# Reshaping a minibinder against bacterial RecO

The target was the bacterial DNA repair protein RecO: MSAKGRFLILRRFRAGDCDLMVKAYSPYGLVKLFVSEGLLPERGFLGYMEPFNLLYAVYNQSGDVLFLKDIIEVDFFSYLCFRDYSAYLWMNSLVSFVERWFVQYDPELFNMLINYLRLNPKNRAVLLIKFKLESLKRLGLYKEDIFDKKLIKIAKIIAEEDKLIKLERLKINIKDILELDTAIDSHLSNSL

The starting binder was a 63-residue miniprotein: MSKVEKLVRKMIRNGFSPEEIEEYLKESGYSEKEMKIARKGIKKYLKTLFLFYYFFFFKKYLN

Here is the predicted structure of the unmutated complex.
């Protein structure tokens, strides 16, 4: 039976000679969407199956795989990083975190991800920590004590600052960013 | 996967550029052997990020 749904594309893979498999975040959580002949120009889906695009599409389900039948509408967020490697690094860092940790659907996380995809911040590392801390809060997993004593102050500054301009101005050395990230990943590993 | 490869992957996922990664590793005292491994890891990971060329393809179909 066919159904309609929204799919934020995280990654795409070649499947066989001319087919695509797409990994997406959707109301069903993380899903794989099979796109028959998706690499053939005459199929008409070239450019639509790019990471960061938001599809509204018709699909069939067979087992644990969804089969794309048609596209109703596309928001082309992939255009945000057109010829912009910095924007690409940012958007890829977001979807990499989502692919690892957003197992179940949460509409607030979905909306937050869409808003963050558009930011293209200069201070990518700090804004990514902000995104991860906000994700923890929405998952009900945020605790300050996942960080050691020197990092708690830094984490709190990031977590409590809502103004983009102020987040962009934060200067946090790379070692501290990496330690914050490690603590967040360890916490998610232990909680999920 | 080696320690330096894991670190490079982690830095890329945190939005650091190849230049920032190389500078950090040099300042941190990694050997030239480890730096060669790091550069390989950057290239490997950038292949998966090679979506840049596909954005031109999309523009063609919207005109």

The site was largely helical. At one end, RecO Ile174, Ile177 and Leu178 formed a hydrophobic patch bordered by Arg124, Asp181 and Thr182, which met the binder's first two helices and their connecting loop. At the other, RecO Phe82, Tyr85 and Tyr88 offered an aromatic surface to the binder's C-terminal portion.

All structures and outcomes here were computed, and none came from a binding measurement. Each variant was compared with the parent sequence, meaning the best design up to that point.

## Helix 2 and the C-terminal tail

E20W gave a far poorer predicted binder. The binder's Glu20 had only grazed RecO Arg124, and with tryptophan there the complex could not be placed reliably. Losing an acid near an arginine may have mattered, as may the added bulk, but the uncertain structure left the cause open.

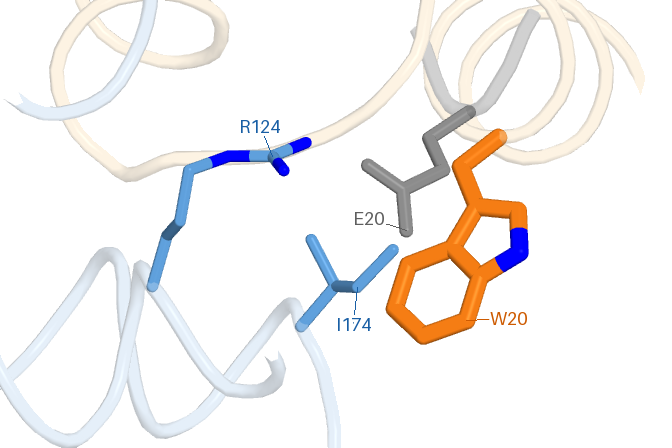
E20W overlaid on the parent's pose near RecO Arg124 and Ile174, with the old side chain gray, the new one orange and target residues blue. Throughout, dashed lines are the polar contacts of just the one model drawn; a bond that most other predictions lack is treated as absent in the text.

K59M with L62I left predicted binding essentially unchanged. The binder's Lys59 had brushed RecO Tyr79, and its Leu62 had no consistent partner. Met59 now rested on RecO Leu46, which Ile62 just reached, but this brought no evident benefit and the parent sequence stayed.

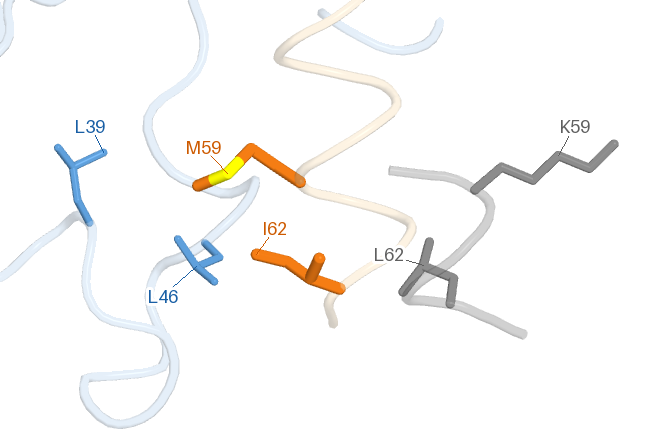
K59M and L62I near RecO Leu39 and Leu46, with the old binder overlaid on the new pose.

## The two binder loops

S17A together with F50V was expected to help, and both were carried forward. Like the serine before it, Ala17 lay lightly against RecO Leu89 and Arg124, and it also grazed Tyr85. Binder position 50 had no stable contact before or after. Such small differences did not explain the gain or assign it to either substitution.

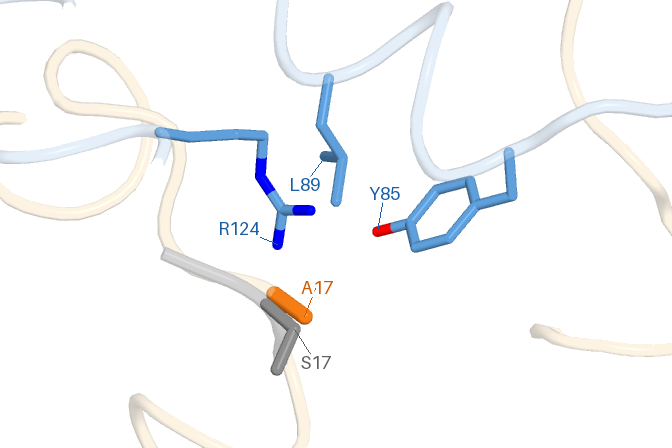
S17A beside RecO Tyr85, Leu89 and Arg124.

F52P made a better predicted binder and became the parent sequence. The binder's Phe52 had lain against RecO Glu50, Pro51, Phe52, Cys81 and Tyr88, whereas the proline held no persistent contact. The binder shifted, bringing its Arg13 onto RecO Ser96 and its Tyr54 onto Cys81. Proline restricts the backbone, so the benefit may have come from a loop shape that seated the rest of the binder better.

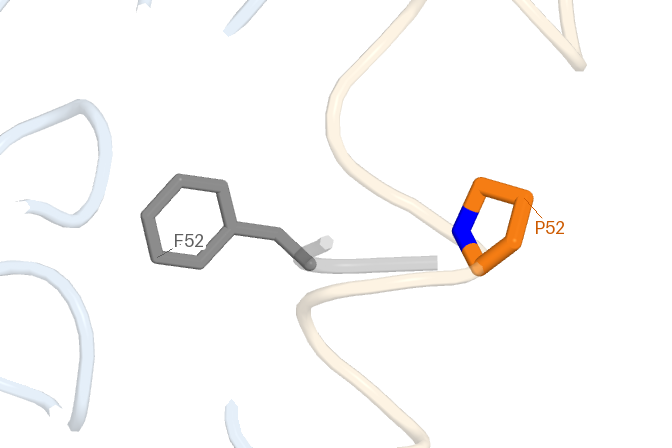
F52P, with the old binder overlaid on the new pose.

The variant with A17R and V50I was much less likely to bind, by the model, and was dropped. Ile50 gained packing against RecO Tyr85 and Tyr88, but Arg17 put a positive charge beside RecO Arg124. The binder moved, and its Lys10 lost a salt bridge to RecO Asp185. Repulsion was a plausible cause, although the substitutions were not tested separately.

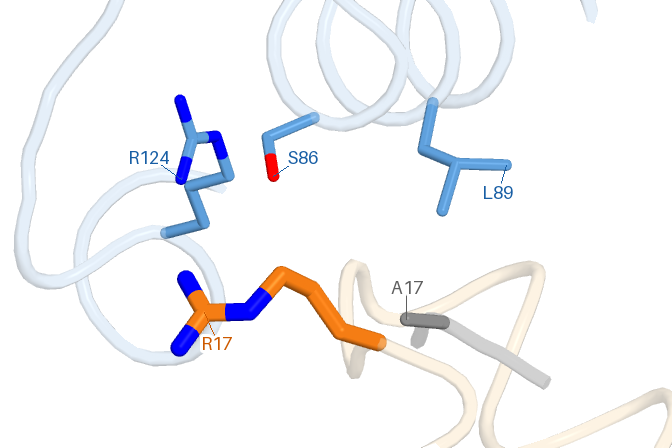
A17R near RecO Ser86, Leu89 and Arg124.

## Around RecO Leu178

K10Q was expected to be a stronger binder and was kept. The binder's Lys10 had formed salt bridges with RecO Asp181 and Asp185. Glutamine gave these up, retained the packing on Leu178 and the hydrogen bond to Thr182, and hydrogen-bonded to Asp181 and the Leu178 backbone. An amide can both donate and accept hydrogen bonds, which apparently suited this spot better than a charge.

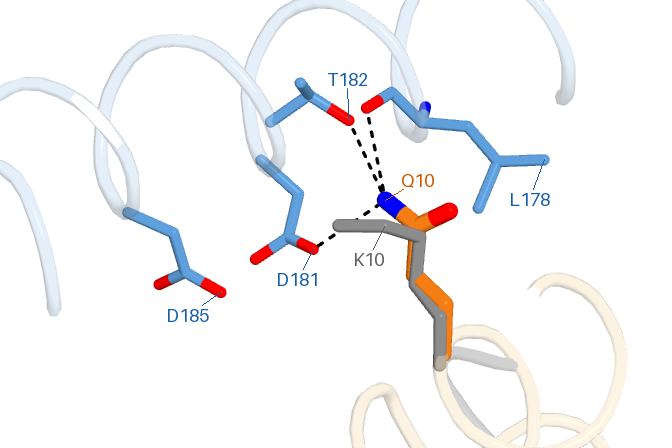
K10Q with RecO Leu178, Asp181, Thr182 and Asp185.

Y24K with L51I was far inferior by the score, so neither was retained. The binder's Tyr24 had covered RecO Ile174 and Leu178, while lysine reached only Ile174. Binder residue 51 also left RecO Pro51 and merely brushed Tyr88. Either loss could have contributed.

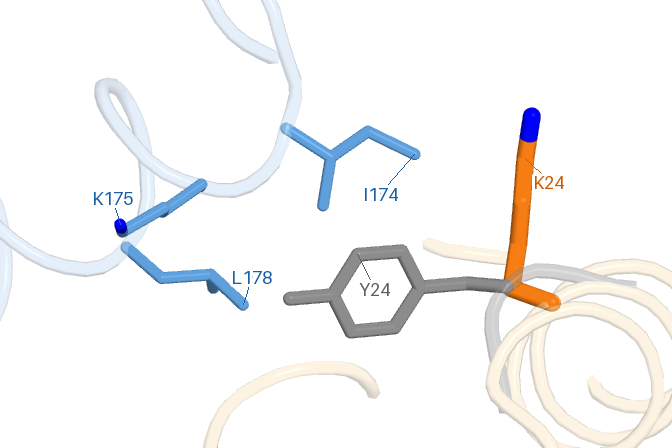
Y24K near RecO Ile174, Lys175 and Leu178.

Q10L with F57S was expected to hurt and was set aside. Leu10 still rested on RecO Leu178 but could not make glutamine's side-chain hydrogen bonds. Ser57 lost the contacts that phenylalanine had made with RecO Arg83 and Tyr85. Both ends of the interface changed and the binder shifted, so the cost could not be apportioned.

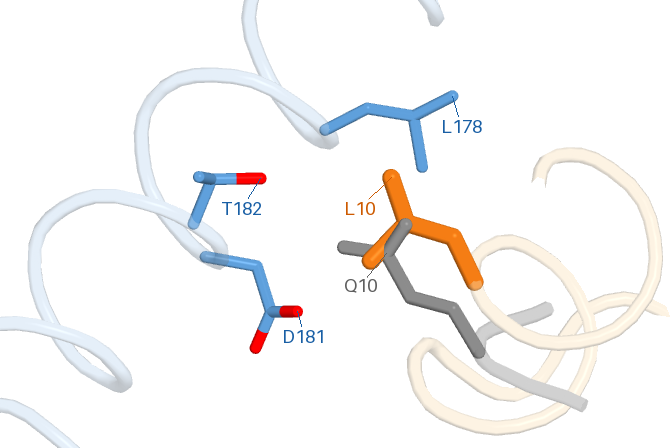
Q10L beside RecO Leu178, Asp181 and Thr182.

Q10F alone also gave a poorer predicted binder, leaving glutamine in place. The ring lay against RecO Leu178, Asp181 and Thr182 without hydrogen-bonding to them, and the binder's Asn14 lost its own bond to Asp181. Together with the lysine and leucine variants, this suggested that position 10 needed neutral polar groups more than hydrophobic area.

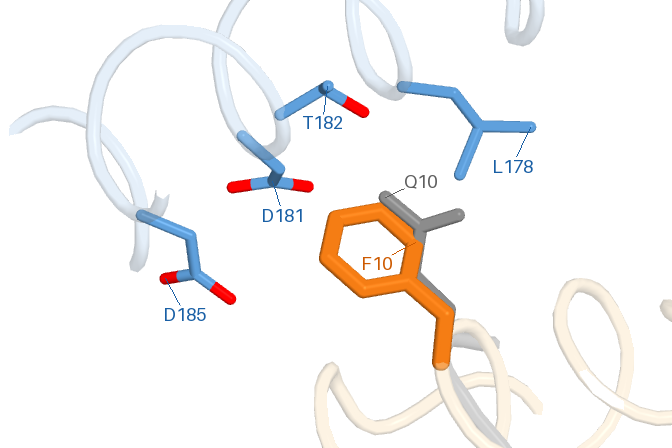
Q10F with RecO Leu178, Asp181, Thr182 and Asp185.

## The first loop and the Ile174 patch

G15Y was expected to be a much weaker binder and was discarded. The backbone hydrogen bond from binder residue 15 to RecO Arg124 survived, and the tyrosine added packing on Leu89, Asn92, Ser93 and Ser96, with a hydrogen bond to the last. However, the binder's Phe16 came off RecO Ile177. Glycine tolerates backbone angles that other residues resist, so the new contacts may have come at the price of a strained loop.

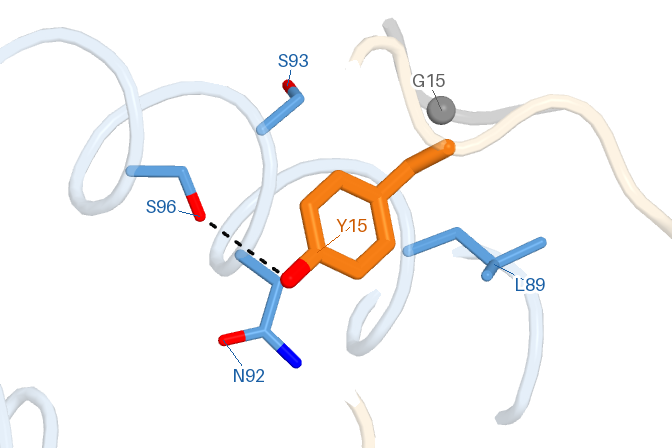
G15Y near RecO Leu89, Asn92, Ser93 and Ser96.

By the model, Y24R was far less likely to bind, and tyrosine stayed. Like lysine, arginine kept RecO Ile174 but lost Leu178. New contacts from the binder's Tyr53 to RecO Ser78, Cys81 and Tyr88 did not compensate. This single substitution suggested that a broad ring covered the hydrophobic patch better than a flexible, charged chain.

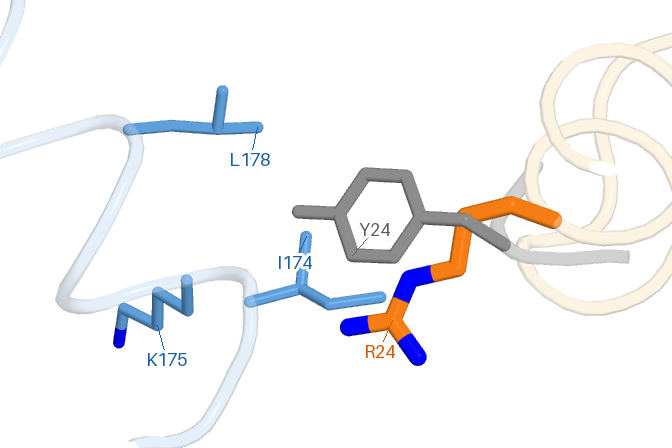
Y24R beside RecO Ile174, Lys175 and Leu178.

F16A was expected to hurt badly and was not kept. The binder's Phe16 had nestled against RecO Ala125, Ile174 and Ile177, while alanine only skimmed Leu89. The methyl group presumably left that hydrophobic space unfilled.

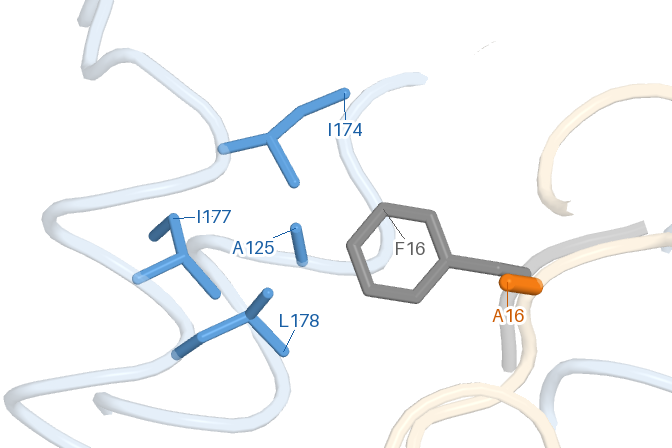
F16A with RecO Ala125, Ile174, Ile177 and Leu178.

F16I likewise produced a much poorer predicted binder, so phenylalanine remained. Isoleucine held RecO Ile174 but missed Ala125 and Ile177, and the salt bridge between binder Glu20 and RecO Arg124 disappeared. Hydrophobicity alone seemed insufficient without the ring's reach and shape.

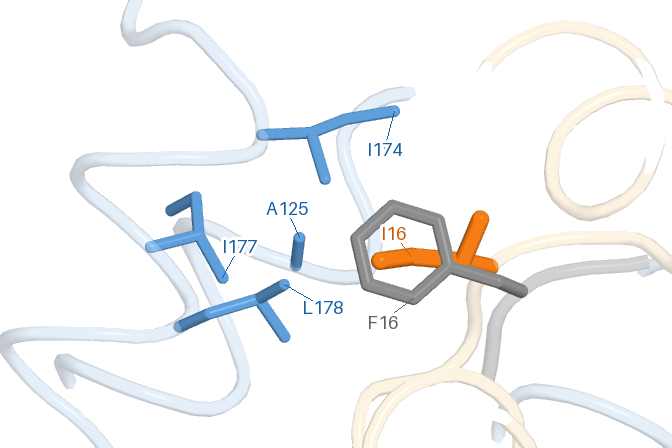
F16I with RecO Ala125, Ile174, Ile177 and Leu178.

## The central face and RecO Tyr85 and Tyr88

R13H with L51G was superior by the score and became the parent sequence. The binder's Arg13 had pressed against the like-charged RecO Arg100, whereas the shorter, mostly neutral histidine sat on Ser96. Gly51 gave up leucine's packing on RecO Pro51, but the binder's Thr48 and Val50 now engaged RecO Arg11, and its Leu49 reached Asn92. These gains came even as binder Phe16 lost RecO Ala125 and Ile177. Reduced repulsion and a more pliable loop were both credible explanations, and neither was isolated.

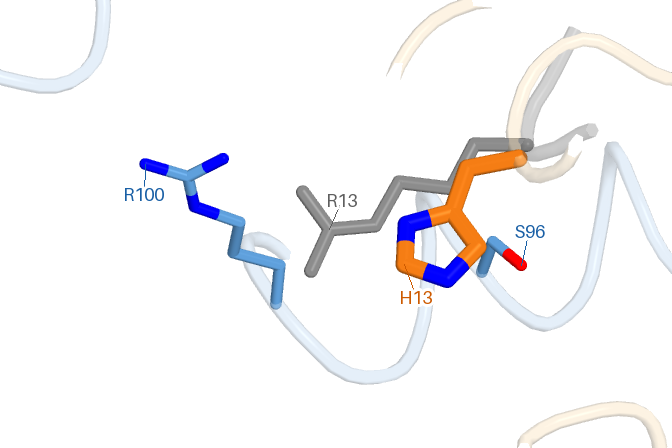
R13H near RecO Ser96 and Arg100.

With F58I, the design was expected to be a far weaker binder, and the parent sequence stood. The binder's Phe58 had spanned RecO Tyr85 and Tyr88, but isoleucine met only Tyr85. Hydrogen bonds from binder Glu19 to RecO Tyr85 and from the binder's Thr48 backbone to RecO Arg11 also went. Bridging both tyrosines probably helped hold this region in position.

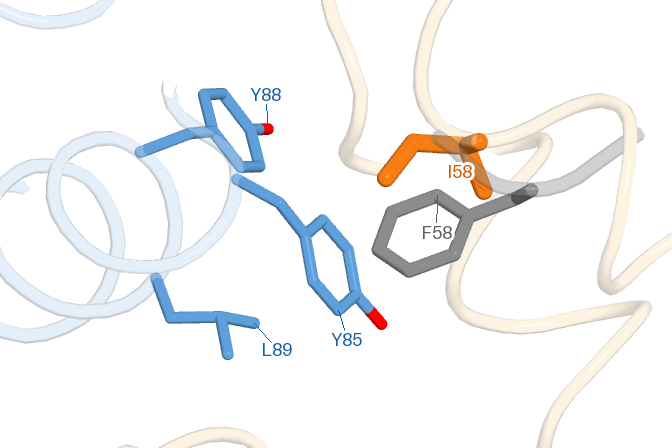
F58I beside RecO Tyr85, Tyr88 and Leu89.

L49W with F58H was far inferior by the score and was also dropped. Trp49 traded leucine's packing on RecO Tyr88 and Asn92 for contact with Arg11 and a backbone hydrogen bond to Tyr88, while binder Thr48 and Val50 lost their hold on RecO Arg11. His58 hydrogen-bonded to RecO Tyr85 but, like isoleucine, missed Tyr88. That fitted a need to span both rings, although the bulky tryptophan may have shared the blame.

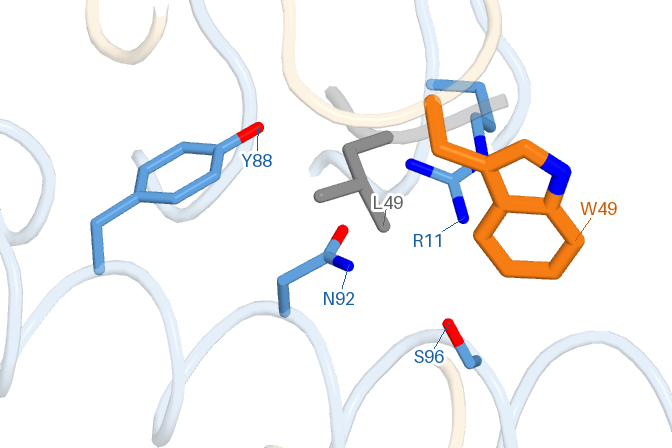
L49W near RecO Arg11, Tyr88, Asn92 and Ser96.

Y54I made binding much less likely, by the model, and was not adopted. The binder's Tyr54 had lain against RecO Tyr88, while isoleucine found no lasting partner. Hydrogen bonds from binder Asn14 to RecO Lys132 and from binder Glu19 to RecO Tyr85 were lost too, suggesting that the ring helped orient the whole binder.

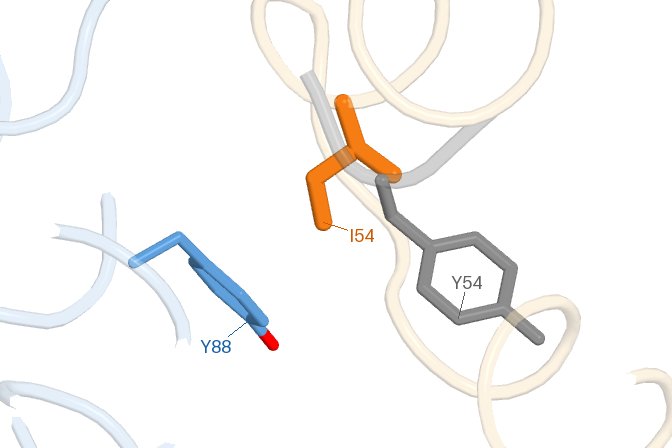
Y54I beside RecO Tyr88.

## The whole interface

The best design carried K10Q, R13H, S17A, F50V, L51G and F52P. It was a far better predicted binder than the starting sequence, and its interface was modelled with confidence.

Its sequence was: MSKVEKLVRQMIHNGFAPEEIEEYLKESGYSEKEMKIARKGIKKYLKTLVGPYYFFFFKKYLN

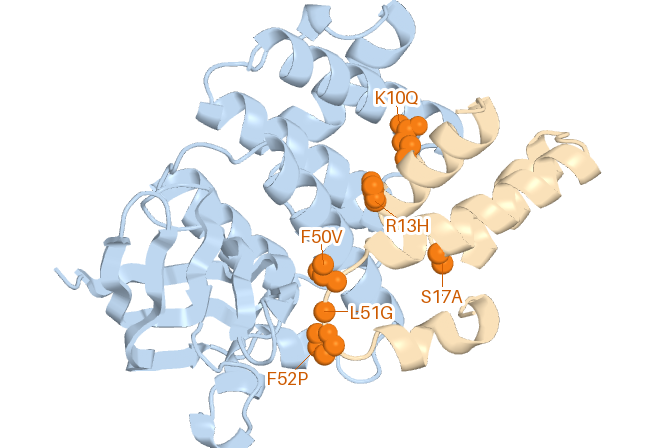
The final complex, with RecO pale blue, the binder pale orange and side chains that differ from the start shown as orange spheres.

The predictions favored aromatic side chains at both ends of the site: binder Phe16 and Tyr24 on the patch around RecO Ile174 and Leu178, and binder Tyr54 and Phe58 on the Tyr85 and Tyr88 surface. Smaller aliphatic residues fared badly at 16, 54 and 58, as did positive charges at 24. Binder Phe57 lay on the same tyrosines, though it was never changed alone.

At the polar margins, the predictions favored glutamine over lysine or hydrophobic residues at binder position 10, facing RecO Asp181 and Thr182. They also favored keeping Gly15 and Glu20, rather than large aromatics, near RecO Arg124. Paired substitutions pointed more tentatively to avoiding arginine at binder positions 13 and 17, which faced the target's own arginines. In the second loop, the preferred binder residues were Pro52 and, in combination with other changes, Val50 and Gly51, which appeared to matter more for the loop's shape than for bulk.